Designing a minibinder against a gp53-like protein

The target is a gp53-like domain-containing protein from Enterobacteriaceae.

Target sequence, possibly a single domain: MLIMQWGKVSVSAPLNSGSAVKGYDGVTSFSYPIAFPNAALVINATPMDSGETLVETATANINGKATATVRVGGVAIKADPSVTADLQATVFILGY

Starting binder: QFLLDDGIVINEPDPFKSKKMKKKFNKYMKKMQKEIEGKSELEIMKIFLPGFQEELAEAIEDGEENDPFVQQLRKMIAKLEEKIAAMQ

In silico complex, binder last:
Amino acid sequence: MLIMQWGKVSVSAPLNSGSAVKGYDGVTSFSYPIAFPNAALVINATPMDSGETLVETATANINGKATATVRVGGVAIKADPSVTADLQATVFILGY
Amino acid sequence: QFLLDDGIVINEPDPFKSKKMKKKFNKYMKKMQKEIEGKSELEIMKIFLPGFQEELAEAIEDGEENDPFVQQLRKMIAKLEEKIAAMQ
Repeated sequence: MLIMQWGKVSVSAPLNSGSAVKGYDGVTSFSYPIAFPNAALVINATPMDSGETLVETATANINGKATATVRVGGVAIKADPSVTADLQATVFILGY
Repeated sequence: QFLLDDGIVINEPDPFKSKKMKKKFNKYMKKMQKEIEGKSELEIMKIFLPGFQEELAEAIEDGEENDPFVQQLRKMIAKLEEKIAAMQ
């Protein structure tokens, strides 16, 4: 039985500052709305507008039938970025 | 479980903006249900890849390439290609 599921994740990340580049990096678990009976096959994460001025990224890796790990981040392109940001992504997953 | 016949599990908020594209994809998923019976993971992914590529090509011909769902379809195609290559 083919299943395509989707959801949204949010992760709060502190500002990581280097000498020249500031950004955020957060990791969270995405629990699928329904656990796949047999297997999760392929996943995609797309960053959503966080409300910060960022160059945003999102990646995801399947853990198993019920969850995946989602990493959301971005490079801050603002002179005085917030000390934390709520990073968001949409996640799409295909399985059976 | 009934949402599996449409090929998509829907939760709020729905990130898709085009109901037309979502309906087209759901019809494709329903057609593919018979094709995957008894297949391995690799075989299923090999069946999906050309189907997704065809759906993408049709959407581009229709001028829909900037639809949020079509952009997700591009990414899913790339992930399918990557996984198939890793499993062979």

Every structure and binding outcome here comes from prediction, and nothing has been measured.

Q: The first step makes the change K79A in helix 3 of the binder. How does it fare?

A: Predicted binding is essentially unchanged, and the starting design stays. That design cannot be placed reliably on the target, so there are no old contacts to compare. The new alanine only grazes target V42 and I43, as might be expected of such a short side chain.

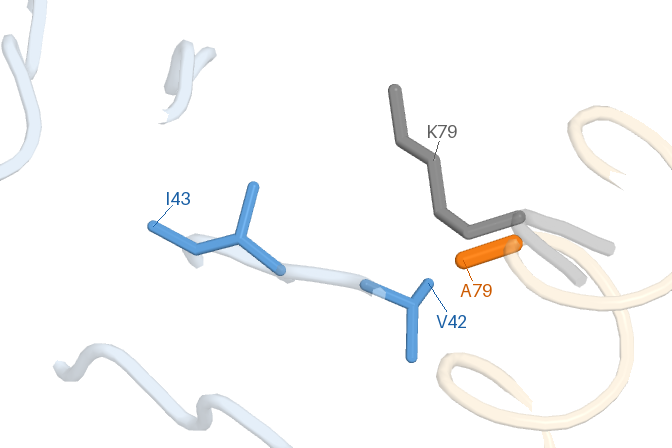
K79A is shown with the old side chain in gray, the new one in orange, and target V42 and I43 in blue. Throughout, dashed lines are the polar contacts of just the one model drawn; only those that persist from model to model count as bonds in the text.

Q: What comes of E41A/F48W/F69H, which alters binder helices 2 and 3?

A: It comes out behind in the prediction and is dropped. The changes remove a charge, enlarge one aromatic ring and make another more polar. Neither version has a dependable position on the target, so contacts cannot explain the loss, and no single change can be blamed.

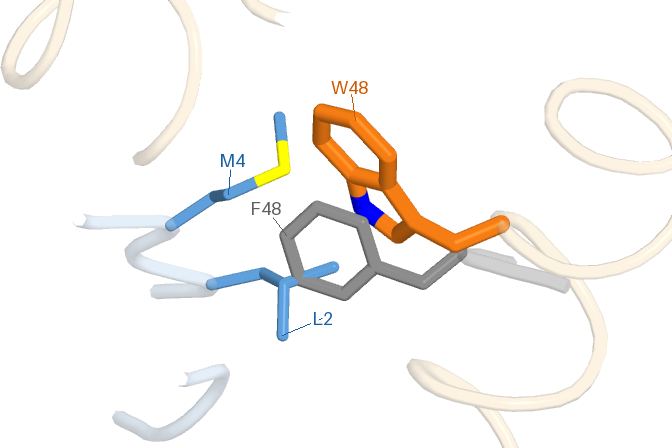
F48W is shown near target L2 and M4, with the old binder laid onto the new pose.

Q: What happens when K75Q puts a neutral amide in binder helix 3?

A: The design is about level by the score, and the change is not kept. The glutamine hydrogen-bonds to target N44 and T46 and rests against N44. An amide suits these polar strand residues, but the contacts bring no clear advantage over the start.

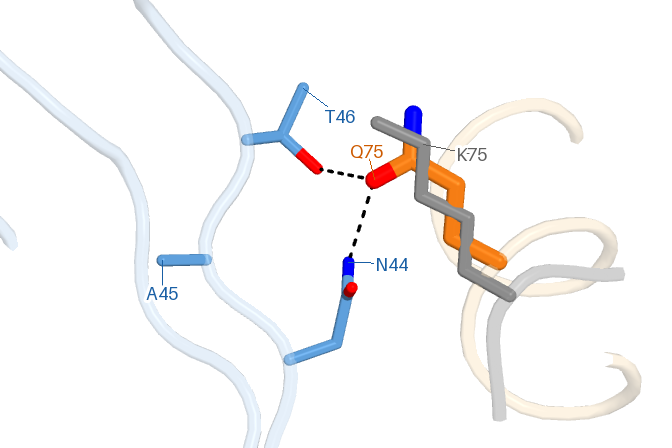
K75Q is shown beside target N44, A45 and T46.

Q: And if the same position takes an aromatic ring, with K75F?

A: Predicted binding is again about unchanged. With phenylalanine, as with lysine, the binder's placement is uncertain, so little can be learned about the ring's fit. The start remains the best design so far.

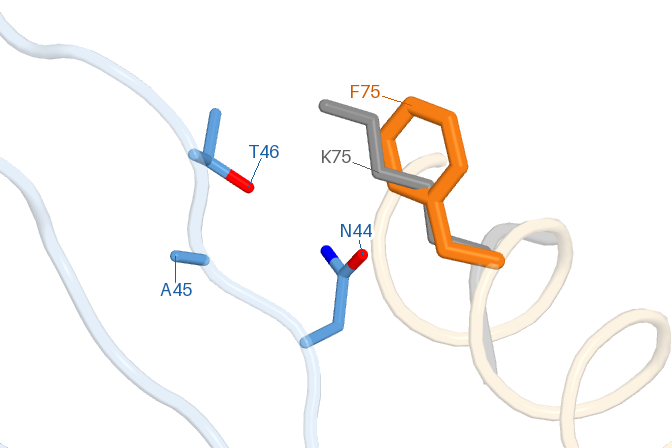
K75F is shown beside target N44, A45 and T46.

Q: How does K83H, farther along binder helix 3, compare?

A: It is inferior by the score and is set aside. Histidine is shorter than lysine and mostly uncharged, but without a trustworthy pose for either design, the loss cannot be traced to a contact.

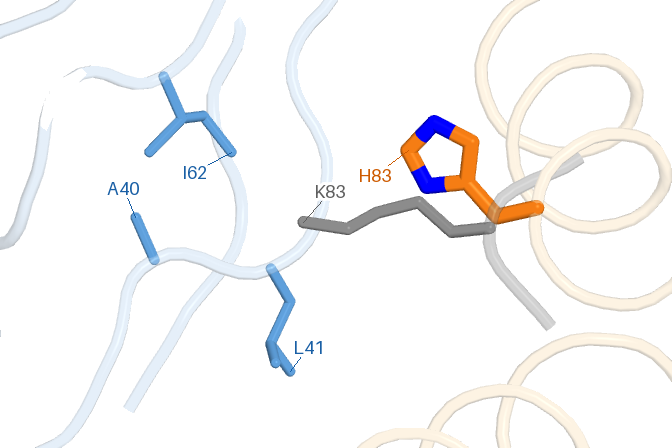
K83H appears with target A40, L41 and I62.

Q: What does N11G, in binder strand 1, do?

A: It comes out ahead in the prediction and becomes the best design so far. The binder now has a defined position, with G11 lightly touching target W6 and P33. So faint a contact hardly explains the gain. Glycine's small size and backbone freedom may instead let the strand settle against the target.

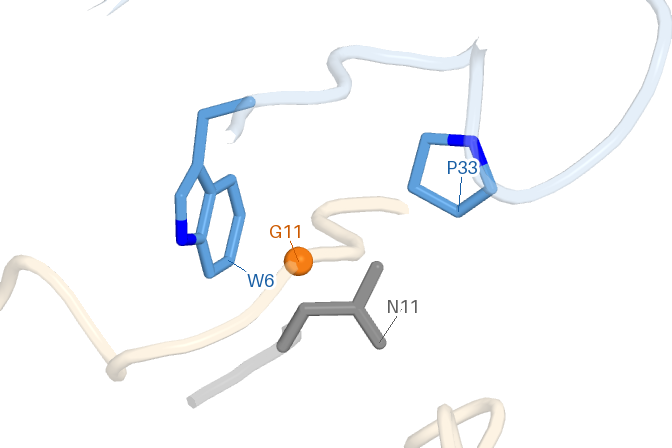
N11G appears with target W6 and P33.

Q: With N11G carried forward, what is the effect of Q33Y/F69P/K75F in binder helices 1 and 3?

A: The modelled interface deteriorates sharply, and the changes are discarded. Before, binder Q33 lies against target M1 and L2 and hydrogen-bonds to the L2 backbone, binder F69 meets target M4 and F92, and binder K75 hydrogen-bonds to target T46. Afterwards no reliable pose remains. Proline removes an aromatic contact and could distort the helix, but this step does not separate the three effects.

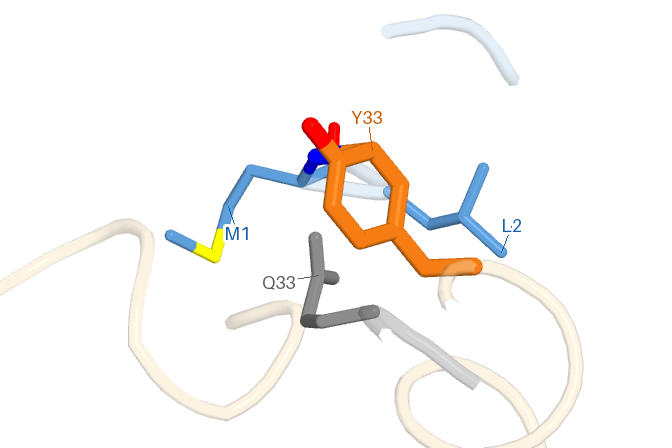
Q33Y is drawn with target M1 and L2.

Q: How does the design respond to G7V, in the binder loop before strand 1?

A: Predicted binding is reduced, so the step is not adopted. Glycine has no lasting target contact, and valine only brushes target L2. Elsewhere, binder M29, M76 and K79 lose their packing against target I3, F92 and N44, respectively. The branched side chain may shift how the whole binder sits.

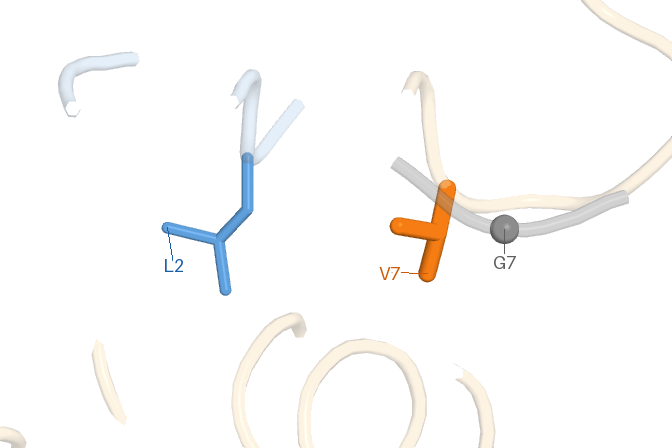
G7V is drawn near target L2, with the old binder superimposed on the new pose.

Q: What follows from E41M in binder helix 2?

A: It is predicted to diminish binding greatly and is rejected. The glutamate lies against target L41 and Y96, whereas with methionine the binder has no settled placement. Methionine might seem a good match for those neighbors, so the result suggests that the acidic group matters, either at the interface or within the binder.

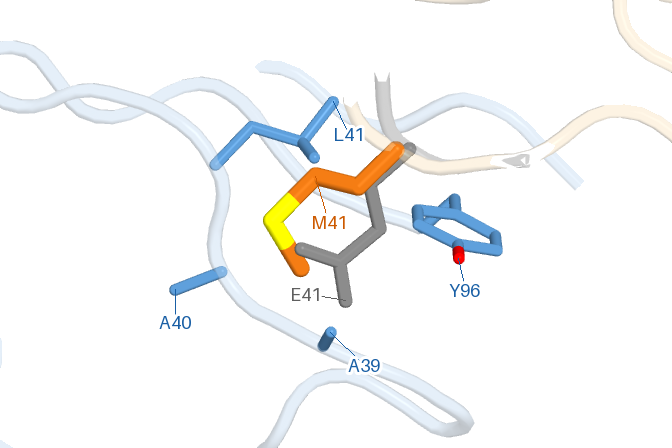
E41M is shown among target A39, A40, L41 and Y96.

Q: What about Q33S/E41M/K79T, with a change in each binder helix?

A: This step falls far behind in the prediction and is not kept. The pose becomes uncertain, where previously binder Q33 meets target M1 and L2, binder E41 meets target L41 and Y96, and binder K79 meets target N44. E41M alone causes a large loss, so the shorter serine and threonine evidently fail to rescue it, but their own effects are unknown.

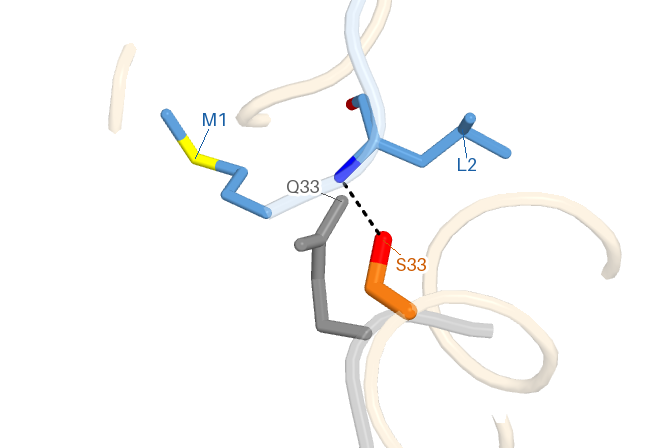
Q33S is shown with target M1 and L2.

Q: How does F52L, in binder helix 2, turn out?

A: It is roughly even by the score, and F52 stays. The phenylalanine reaches target M4 and L94, while the smaller leucine makes no persistent contact. That packing apparently contributes little.

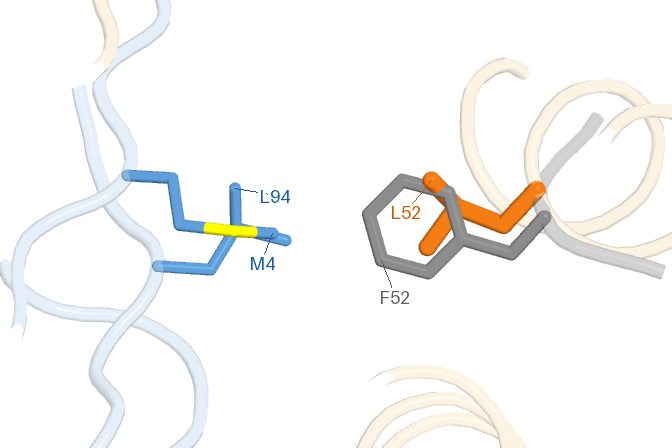
F52L is shown with target M4 and L94.

Q: What results from F2L/G7V/E55H, which alters two binder loop positions and helix 2?

A: Predicted binding is improved, and all three changes join N11G in the best design so far. Binder positions 2 and 55 have no stable target contact before or after, and V7 only skims target M1 and L2. However, binder I8 gains packing against target M1 and I34 and a backbone-to-backbone hydrogen bond with target L2. Binder M29 meanwhile loses target I3, and binder F52 loses target M4.

Better strand pairing may outweigh those losses. Since G7V alone is unfavorable, at least one accompanying change seems to matter, but none can be credited individually.

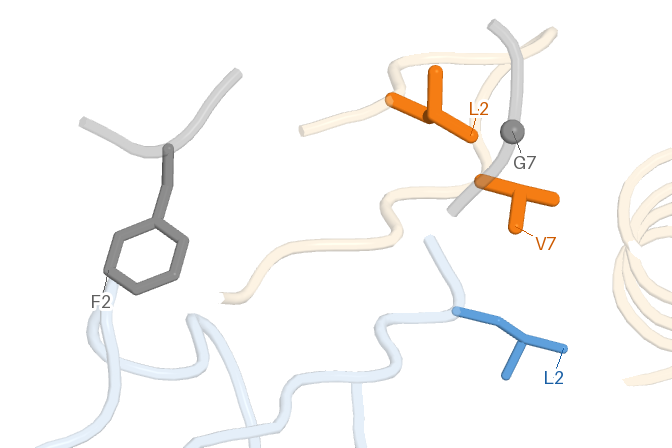
G7V and F2L are shown with target L2, the old binder being laid onto the new pose.

Q: On this new background, what does I10K in binder strand 1 do?

A: The modelled interface deteriorates, so isoleucine stays. I10 forms backbone hydrogen bonds with target M4 and W6 and nestles against target P33 and I34. Lysine keeps only the W6 bond and the P33 contact. Binder I8 also loses target M1 and its bond to target L2, and binder I44 leaves target L41, although binder Q72 gains a hydrogen bond to target N44. A charge on this nonpolar patch probably loosens the strand.

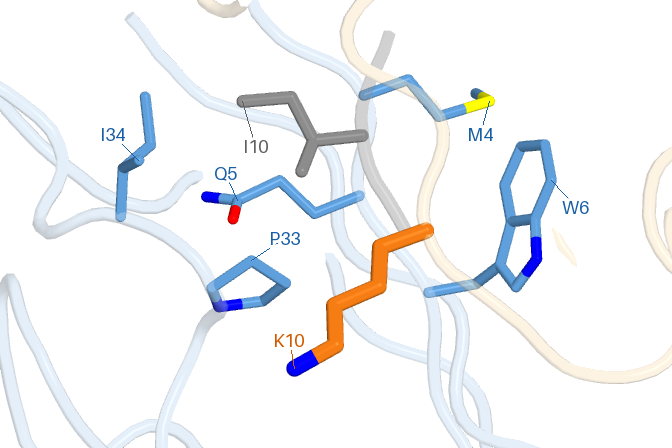
I10K appears with target M4, Q5, W6, P33 and I34.

Q: What is the outcome of P13K, in the binder loop after strand 1?

A: It is far inferior by the score and is dropped. The proline's backbone hydrogen-bonds to target W6, while the lysine variant cannot be placed with confidence. Lysine has the same backbone carbonyl, so proline's contribution may be the rigidity that holds it in position.

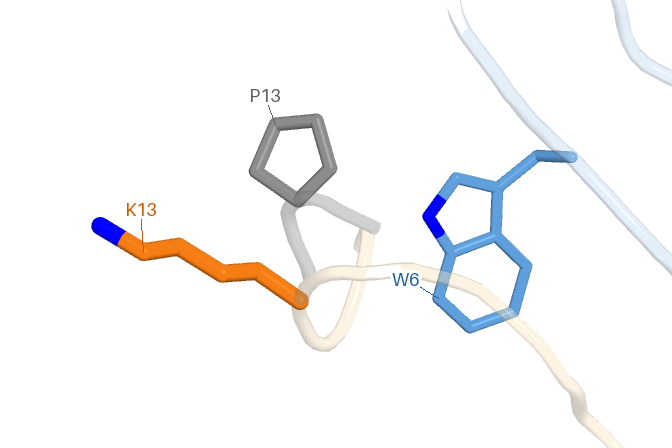
P13K appears beside target W6.

Q: Back in binder strand 1, how does I10F fare?

A: Predicted binding is reduced, and the change is not kept. Phenylalanine preserves the backbone bonds to target M4 and W6 and the contact with target I34, but trades target P33 for Q5. Taken with I10K, this suggests that the site favors isoleucine's compact, branched shape as well as its nonpolar character.

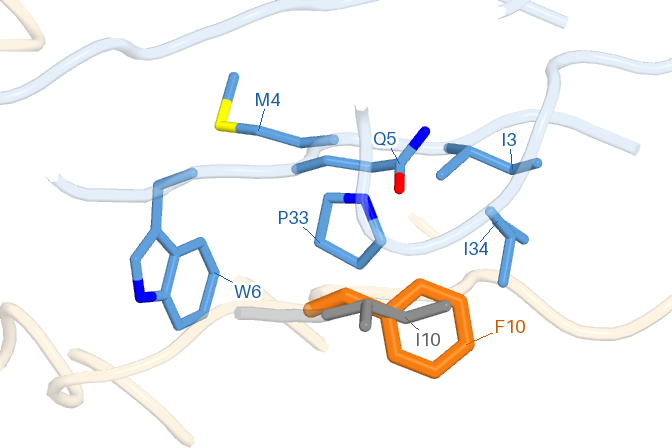
I10F is drawn with target I3, M4, Q5, W6, P33 and I34.

Q: What happens with P50K, within binder helix 2?

A: It is predicted to boost binding greatly and gives the new best design so far. Neither residue holds a contact with the target, yet binder M29 regains target I3 and binder M76 now rests against target N44. The effect is probably indirect. Proline lacks the backbone NH needed for helical hydrogen bonding, so replacing it may regularize the helix and position the binding face better.

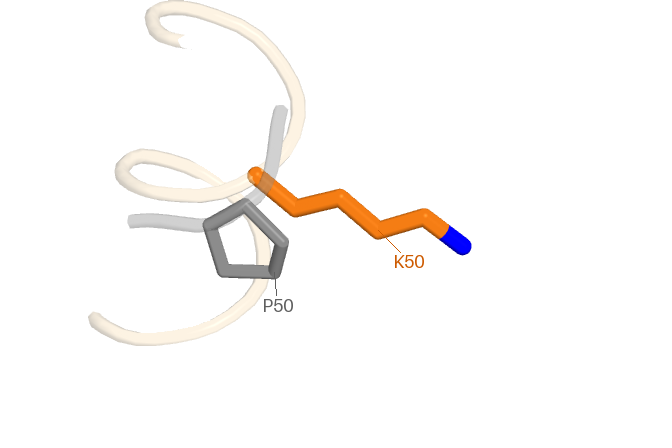
P50K is shown with no target residue close enough to be drawn.

Q: With P50K retained, how does I8N/E41D/L80A, spanning binder strand 1 and helices 2 and 3, compare?

A: It comes out far behind in the prediction and is discarded. Binder I8 lies against target M1, I3 and I34 and pairs with the backbone of target L2 and M4, while asparagine holds none of these contacts. Binder L80 meets target V42 and L94, while alanine scarcely reaches V42. Binder D41 keeps glutamate's contacts with target L41 and Y96 and adds a hydrogen bond to Y96. Lost nonpolar packing and strand pairing are the likelier causes, though no change is tested alone.

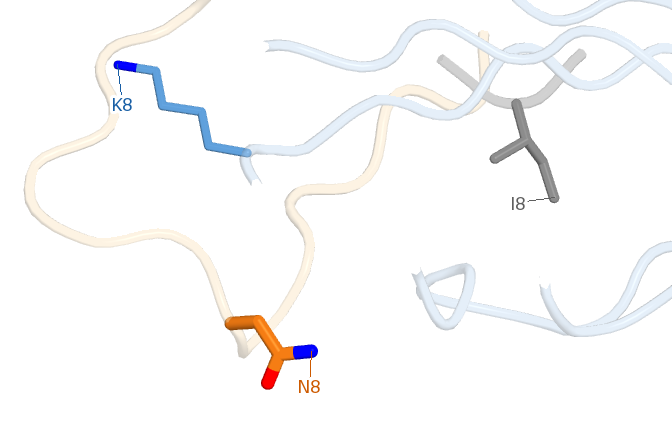
I8N is shown near target K8, with the old binder superimposed on the new pose.

The best design overall carries F2L/G7V/N11G/P50K/E55H. It is far superior to the start by the score, and its interface is predicted with confidence.

Final binder: QLLLDDVIVIGEPDPFKSKKMKKKFNKYMKKMQKEIEGKSELEIMKIFLKGFQEHLAEAIEDGEENDPFVQQLRKMIAKLEEKIAAMQ

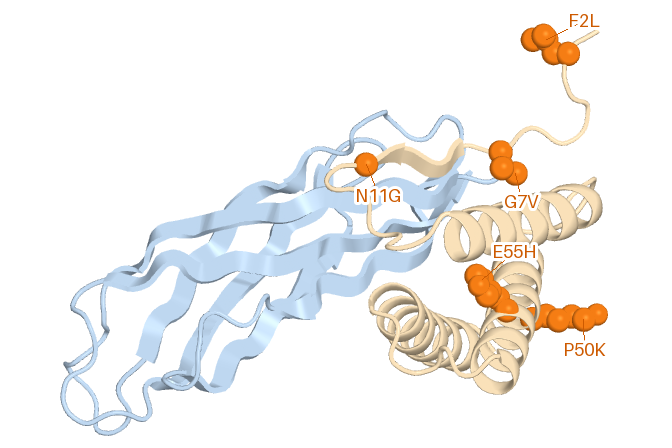
The whole final complex shows the target in pale blue, the binder in pale orange, and side chains that differ from the start as orange spheres.

Against this target, the predictions favor a binder strand that pairs with the backbone of target L2, M4 and W6. Branched nonpolar side chains suit binder positions 8 and 10, which together cover target M1, I3, P33 and I34. Glycine at binder position 11 and proline at 13 are favored near target W6.

The helices supply a mostly nonpolar face. Binder M29 and F48 meet target L2, binder F69 covers target M4 and F92, and binder M76 and L80 cover target V42 and L94, though these positions are not tested singly. Polar residues complete the interface: binder Q33 and K83 hydrogen-bond to the target backbone, and glutamate is much preferred to methionine at binder position 41, beside target L41 and Y96.

The predictions disfavor lysine or phenylalanine at binder position 10, lysine at 13, proline at 50, and combinations that strip away nonpolar contacts. None of the retained changes makes more than a light contact itself, which suggests that residues shaping the binder's backbone deserve as much attention as those touching the target.